# Fitting a minibinder to a DUF302 protein

How do you hold on to a surface that is partly greasy and partly polar? That was the problem posed by this site on a DUF302 domain-containing protein from Acidihalobacter. Leucine and phenylalanine side chains lay among charges, amides and exposed backbone, and covering a polar group costs energy unless it finds a partner to replace its water.

The target's sequence: MISLLVVGLLGAEPAFAAKVTHIDIPATVVKLPLAKGVTPSEAIQSMKLRANFLNFKLVAHQDLSAQLKAMGAKHVRTLDIYQFCKPTVAYEMVSFNMAYAAYLPCRIAVVQGKHGHYWLTMLNPKLLLSRKMPPALKKSADSVIAGLMKIIKAGADGAL

The starting minibinder, 76 residues long: PSPQEIAKMLSRASNKILDILDKLIKIAAALFGGDPDDVDDDDDENDTSPTAMLKRYRRRFAQSSRQLALKILELQ

Folding the sequences together gives this model.
Amino acid sequence: MISLLVVGLLGAEPAFAAKVTHIDIPATVVKLPLAKGVTPSEAIQSMKLRANFLNFKLVAHQDLSAQLKAMGAKHVRTLDIYQFCKPTVAYEMVSFNMAYAAYLPCRIAVVQGKHGHYWLTMLNPKLLLSRKMPPALKKSADSVIAGLMKIIKAGADGAL
Amino acid sequence: PSPQEIAKMLSRASNKILDILDKLIKIAAALFGGDPDDVDDDDDENDTSPTAMLKRYRRRFAQSSRQLALKILELQ
């Protein structure tokens, strides 16, 4: 009785508890500094306008800096997250493989570094491409990837 | 036209004006001095050169144009 329970508890960590391989996070992201003279507010405005121009929808906004201040933090550097997508393409990608729901909709974060400079950062969207994608879906995904790169660059440059 | 289309029209028109201003800044730099390529900082109100004044105007025009286009887009 006791020996079986001890063996059962030791066996409660089967092969699925195997160690997780760590990803080199900096290698997976696009990270752009704001150009000199561009404020974070202007970068956000530029991203919203470029997204509208490219027919992307702003589908979510998470102001984590505001949340931390509400929790009592006094010196909070900017952490502000905007999600842009073409919902039809995102839905098609999730329909192709549900794993995409963990990555979509793509997000662009406005982040203030320790020295006060502002950055825009997002997952490199090229990492979401799969060789198994049907050609029509891959074409749509390539277009969305190009659009996201244009949005983040417009934000970094303060472009209209 | 939808607010999205109006915002696109405003952004397009504003970009044409910014292109003209960039050309005028180049001309002013050639005639009066200054760096035509450094358009990122024009907060020095003490600099009364034509190049600096055009750079400040360009920056303020871009700021106002972004704000107006975004306000129009929010009319959804």

The binder laid two helices against the site, with an acidic loop between them. Every swap was made in the binder, on the best design so far, which we'll call the reference. All structures and outcomes here were computed by structure prediction, and none was measured in a lab.

## 1. Positions 4 and 65

The first mutant combined Q to M at position 4 with S to D at position 65, and predicted affinity fell. In the reference, binder Q4 on the first helix had leaned on target N52 and hydrogen-bonded to it through backbone, while binder S65 on the second helix rested against target L160. The mutant could not be placed reliably. A charge beside leucine may have been costly, but the swaps couldn't be judged separately, and neither was kept.

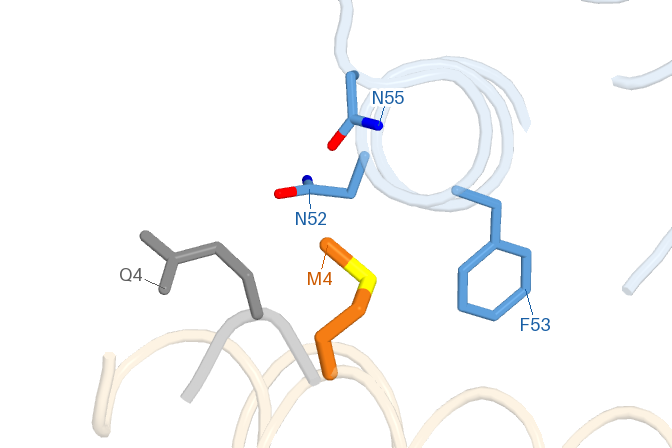
Q to M at position 4 near target N52, F53 and N55, with the old side chain in gray, the new one in orange and target residues in blue. Each close-up shows one of several predicted models, with close polar atoms joined by dashes; the discussion ignores those that don't recur across predictions.

## 2. Positions 59 and 62

With R to E at position 59 and A to R at position 62, computed binding held level. On the second helix, binder R59 had bonded to the backbone of target G37 and paired with target E42; glutamate put like charges together instead. Meanwhile, the new arginine covered target L160 and hydrogen-bonded to the backbone of target D157 and G158. Perhaps loss and gain cancelled. The reference stood.

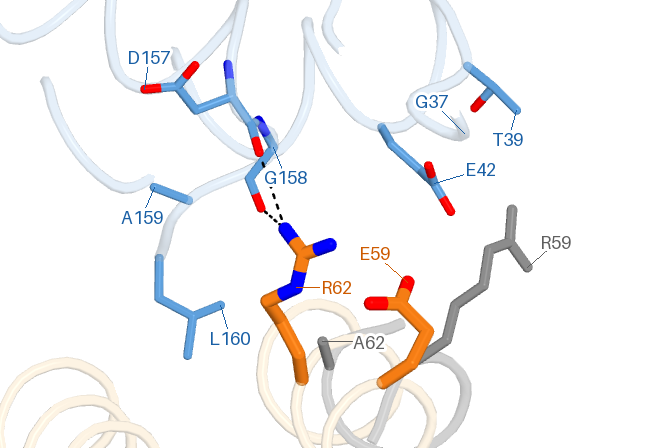
A to R at position 62 and R to E at position 59, with target G37, E42, D157, G158 and L160.

## 3. Position 62

A to L at position 62, alone, sent predicted affinity sharply up. Alanine had only grazed target L160, whereas leucine settled against it, plausibly shielding more nonpolar surface from water. Further along the helix, binder R66 gained a hydrogen bond to target S46, and binder E74 a salt bridge to target K48. This mutant became the reference.

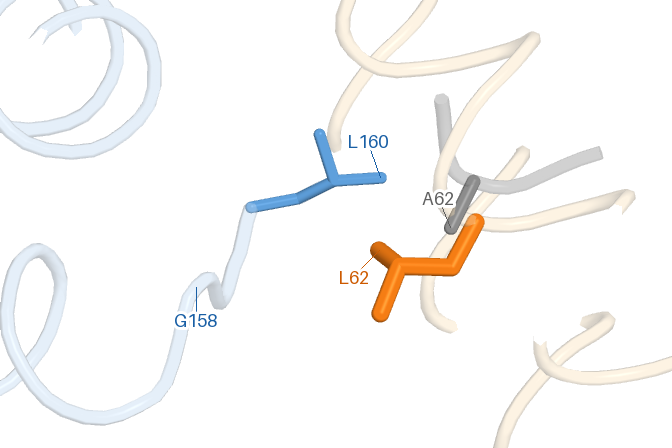
A to L at position 62, beside target G158 and L160.

## 4. Position 12

R to F at position 12 made no real difference to computed binding. The arginine, on the first helix, had lain against target F53. You might expect two aromatic rings to pair, but the phenylalanine found no lasting contact, suggesting that this position contributed little. We kept the arginine.

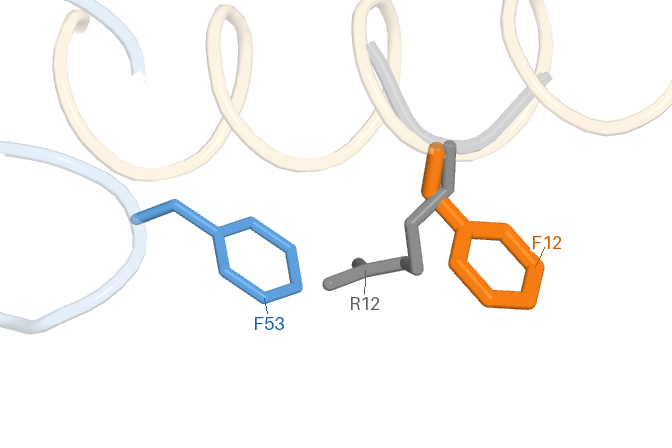
R to F at position 12, with target F53.

## 5. Positions 66 and 73

R to N at position 66, together with L to G at position 73, was predicted to destabilize the complex severely. Binder R66 had stretched across target E42, Q45, L49 and L160, forming a salt bridge with E42 and hydrogen bonds to S46 and the G158 backbone. Binder L73 had rested on target N52. Asparagine lacks arginine's reach and charge, and glycine tends to loosen helices, so either could explain why no dependable pose emerged. Both were dropped.

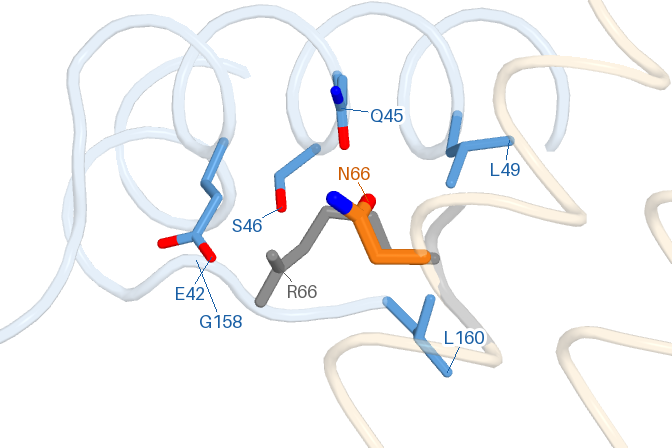
R to N at position 66, laid onto the earlier design's pose, with target E42, Q45, S46, L49, G158 and L160.

## 6. Position 66

Next came R to E at position 66, and computed binding went down steeply. Again the binder had no convincing placement, but this time a single swap was responsible. Glutamate would bring a negative charge toward target E42, and it could not donate arginine's hydrogen bonds to target S46 and G158. The arginine stayed, looking very much like an anchor.

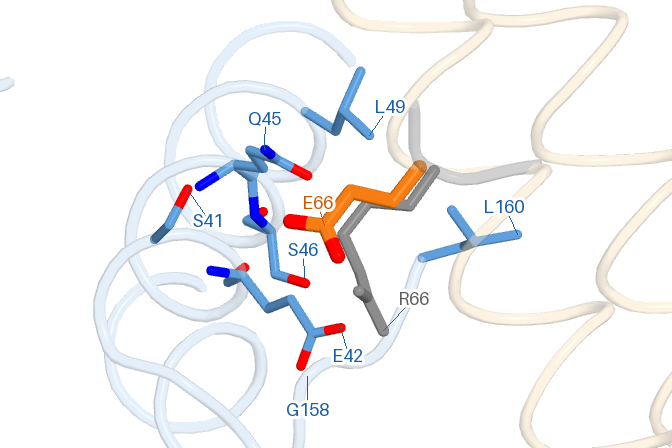
R to E at position 66, laid onto the earlier design's pose, with target E42, S46, L49, G158 and L160.

## 7. Position 41

Predicted affinity was essentially unchanged by D to S at position 41. This loop aspartate had formed a salt bridge with target K36, which serine merely brushed. Exposed charge pairs often earn little, because water solvates both partners well, and that may have applied here. The swap was not adopted.

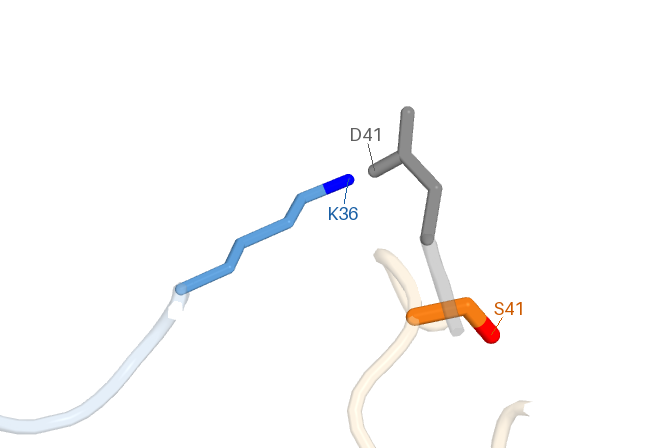
D to S at position 41, near target K36.

## 8. Position 7

A to L at position 7 was computed to be strongly unfavorable. Like alanine, leucine hardly reached target N52, but its neighbors on the first helix rearranged. Binder Q4 traded its packing and backbone bond with N52 for a different hydrogen bond, and binder K8 lost its bond to target N55. The extra bulk may have displaced the helix, though these contacts don't readily explain so large a fall. Alanine remained.

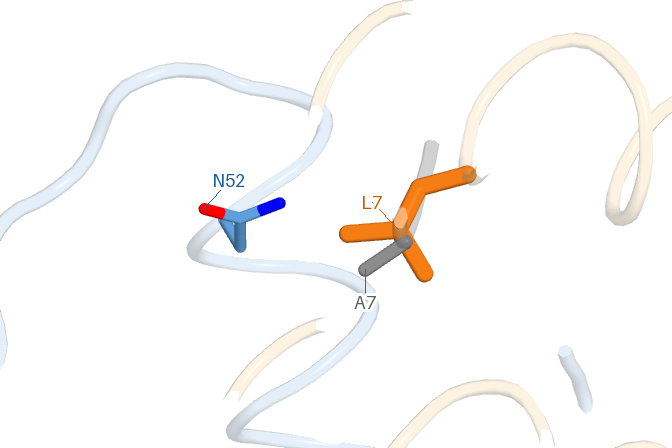
A to L at position 7, beside target N52.

## 9. Positions 40, 66 and 70

This mutant carried D to E at position 40, R to F at position 66 and L to M at position 70, and predicted affinity decreased greatly. Binder D40 had only skimmed target K36, while binder L70 lay against target Q45 and K48. No reliable pose survived. Phenylalanine could make none of R66's polar bonds, so it was the natural suspect, although the other swaps may have contributed. All were discarded.

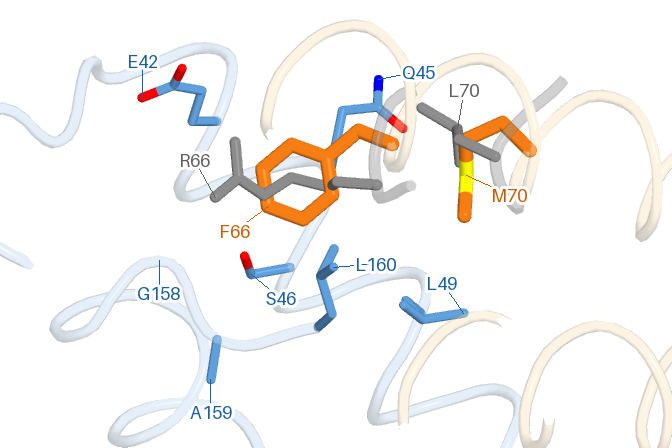
R to F at position 66 and L to M at position 70, with target E42, Q45, S46, L49 and L160.

## 10. Positions 65, 69 and 73

S to Q at position 65, A to L at position 69 and L to I at position 73 were together predicted to stabilize the complex. Position 65 stayed marginal. Binder L69, however, spanned target L49 and L160, where alanine had reached only L49, and binder I73 added L49 to the existing contact with target N52.

On the first helix, A7 settled on target F53, Q4 rebonded to target N55 and the N52 backbone, and K8 let go of N55. Fuller nonpolar packing was a reasonable explanation, without crediting any one swap. All three entered the reference.

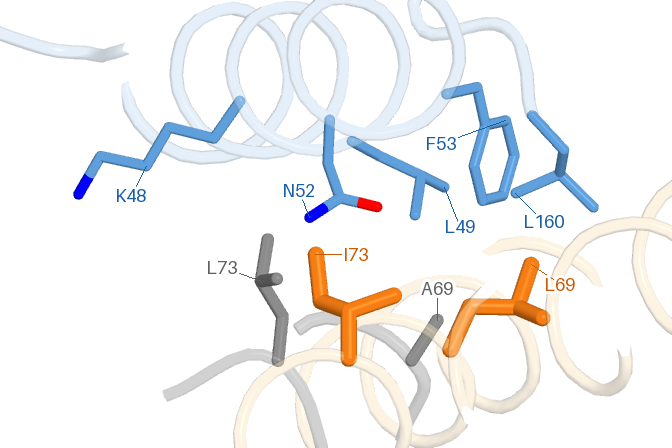
L to I at position 73 and A to L at position 69, with target L49, N52, F53 and L160.

## 11. Position 69

With L to W at position 69, predicted affinity fell a long way. Leucine had fitted against target L49 and L160; with tryptophan, the binder found no trustworthy pose. Both residues are hydrophobic, so the likely trouble was a large, rigid ring in a space suited to something smaller. Leucine was retained.

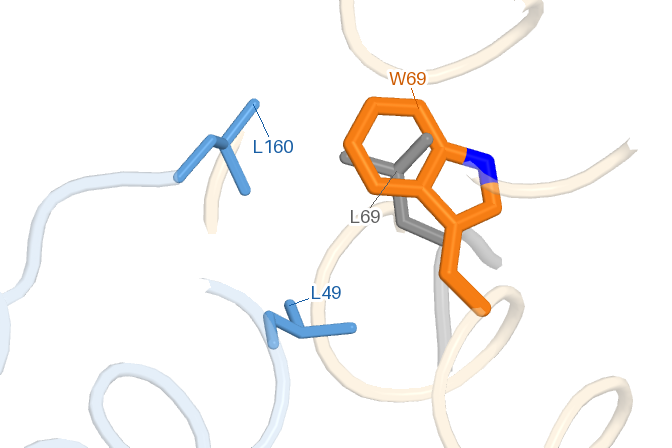
L to W at position 69, with target L49 and L160.

## 12. Positions 18 and 59

Computed binding went down heavily for L to M at position 18 plus R to I at position 59. Binder L18, on the first helix, had touched target L160, and R59 had engaged target G37 and E42. Neither replacement held a contact, and binder Q4 and K8 lost hydrogen bonds to target N55 and the F53 backbone. Since mutant 2 had replaced R59 without a net penalty, we couldn't simply blame the missing arginine. The reference stood.

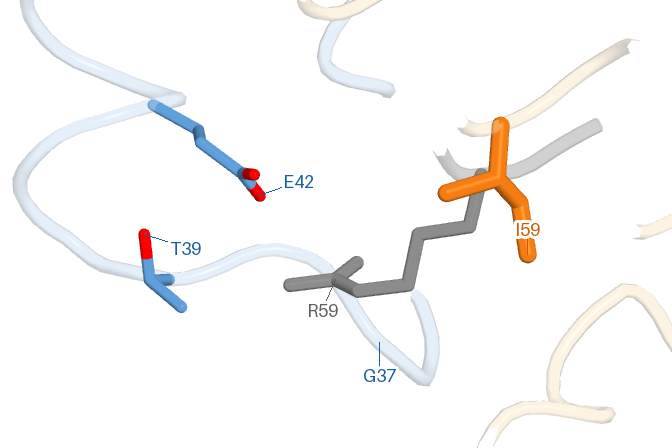
R to I at position 59, with target G37, T39 and E42.

## 13. Position 65

Q to A at position 65 left predicted affinity about where it was. Both side chains made only glancing contact with target L160. Glutamine stayed, but its dispensability suggested that mutant 10 owed its gain mainly to positions 69 and 73.

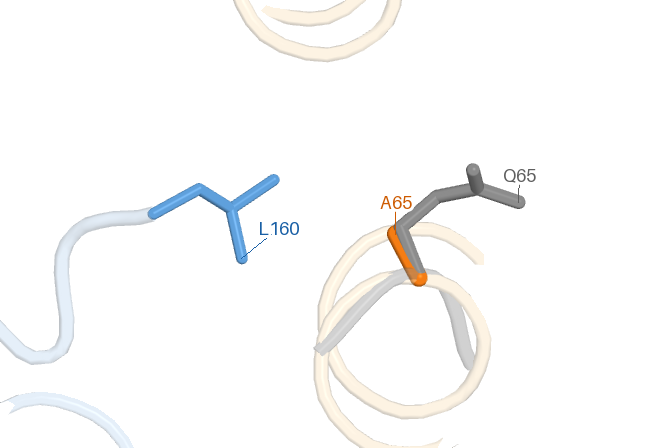
Q to A at position 65, near target L160.

## 14. Positions 41 and 62

For D to L at position 41 with L to K at position 62, predicted affinity increased. Position 41, by now without a regular partner, came lightly against target K36 and G37. Binder K62 kept leucine's contact with target L160 and added hydrogen bonds to the backbone of target D157 and G158. Lysine seemed well suited, with a nonpolar stem for packing and an amino tip for carbonyls.

Binder S11 and N15 also bonded to the target's L160 backbone, and binder D40 met target G37, while R59 lost its bonds to target G37 and E42. The swaps shared the credit and made the new reference.

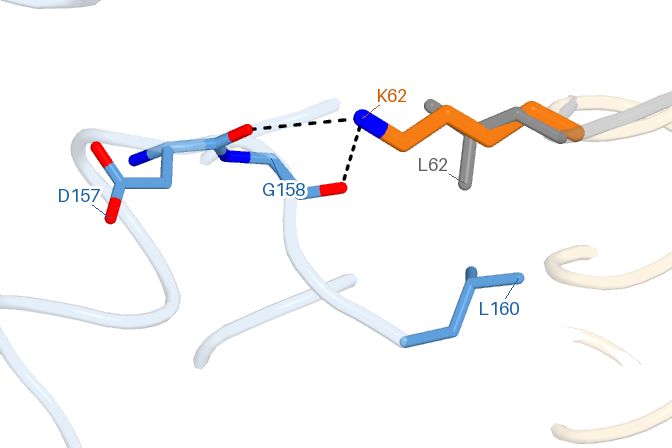
L to K at position 62, with target D157, G158 and L160.

## 15. Positions 39 and 40

V to F at position 39 and D to S at position 40 were computed to be roughly neutral. Valine had lacked a partner, and aspartate had rested on target G37 and V38; both replacements just skimmed target K36 and G37. Binder D38 released target K36 and binder K62 released target D157, while binder Q63 and Q76 bonded to target Q45 and N52, respectively. The loop's contacts looked negotiable, and we kept neither swap.

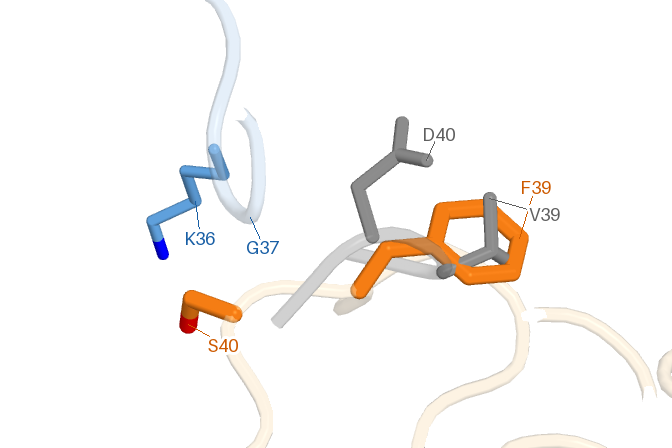
D to S at position 40 and V to F at position 39, with the old binder laid onto the new pose near target K36 and G37.

## 16. Positions 17, 40 and 43

Computed binding scarcely moved with I to V at position 17, D to S at position 40 and D to A at position 43. Positions 17 and 43 had no persistent target contact before or after, and serine again loosened the loop's touch. Binder R59 recovered its bonds to target G37 and E42, while binder L18 left target L160 and K62 lost target D157. These changes may have balanced, and the reference was unchanged.

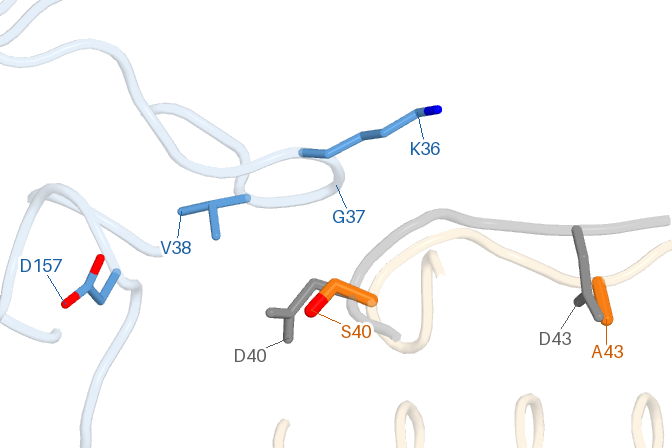
D to S at position 40 and D to A at position 43, with target K36, G37, V38 and D157.

## 17. Positions 8 and 66

K to S at position 8, paired with R to E at position 66, made predicted affinity fall drastically. Binder K8 had lain on target F53 and bonded to its backbone, and R66 had still tied target E42, S46 and G158 together. The mutant had no credible pose. Glutamate at 66 had been very damaging alone, so we learned little about K8. Both swaps were rejected.

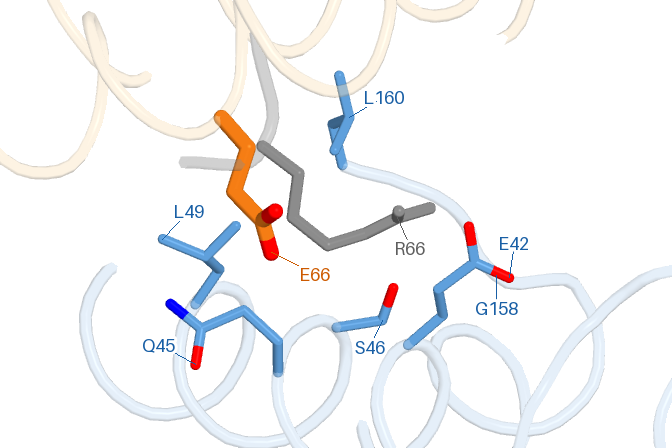
R to E at position 66, with target E42, Q45, S46, L49, G158 and L160.

## 18. Positions 20 and 53

I to V at position 20 and M to V at position 53 brought no appreciable change in predicted affinity. These binder residues, one on each helix, had no sustained contact with the target in either form. The binder apparently tolerated the smaller side chains, but they were not carried forward.

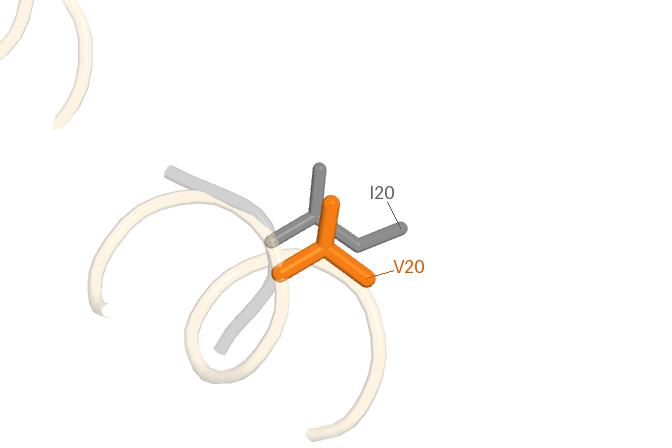
I to V at position 20, with no target residue close enough to be drawn.

## 19. Position 19

After D to S at position 19, computed binding was much the same. Neither residue at this first-helix position engaged the target, so the lost charge presumably mattered little. The reference stood.

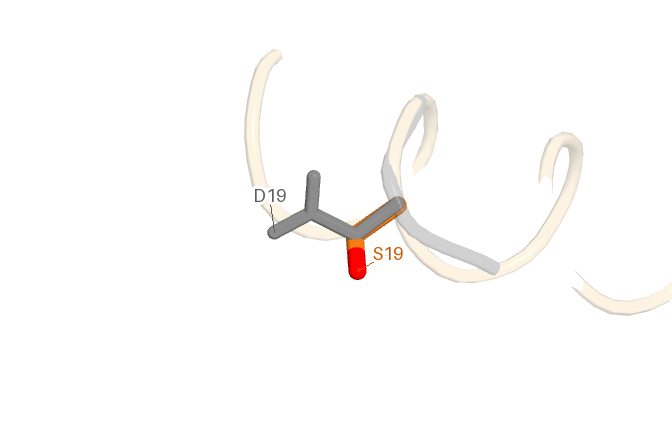
D to S at position 19, with no target residue near enough to show.

## What the predictions favor

The best design overall was mutant 14, with a confidently modelled interface and predicted affinity far above the start. Relative to that start, it carried D to L at position 41, A to K at 62, S to Q at 65, A to L at 69 and L to I at 73.

Its sequence: PSPQEIAKMLSRASNKILDILDKLIKIAAALFGGDPDDVDLDDDENDTSPTAMLKRYRRRFKQSQRQLLLKIIELQ

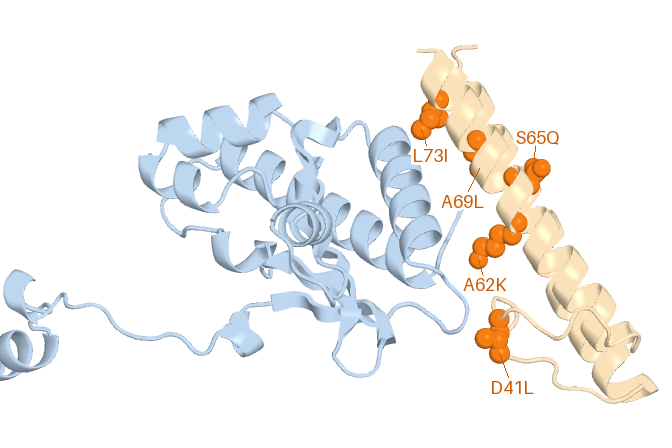
The whole final complex, with the target in pale blue, the binder in pale orange and side chains that differ from the start as orange spheres.

So what did this target want? The predictions favored a second helix built around arginine at 66, whose length and positive charge served target E42, S46 and G158 at once. At 62, they favored a side chain large enough to cover target L160: leucine did so, and lysine also reached the neighboring backbone. Binder L69, L70 and I73 supplied medium-sized aliphatic packing around target L49.

On the first helix, the favored design kept a small alanine at 7, polar Q4, K8, S11 and N15 bonding to target N52, F53, N55 and L160, and L18 against L160, though most of these were never tested alone. The loop and positions 12, 19 and 65 offered little leverage in the neutral mutants.

The predictions argued against replacing R66, especially with an acid, and against tryptophan at 69 or leucine at 7. They favored side chains sized to fit the target's leucines, with hydrogen-bond donors for the polar groups alongside.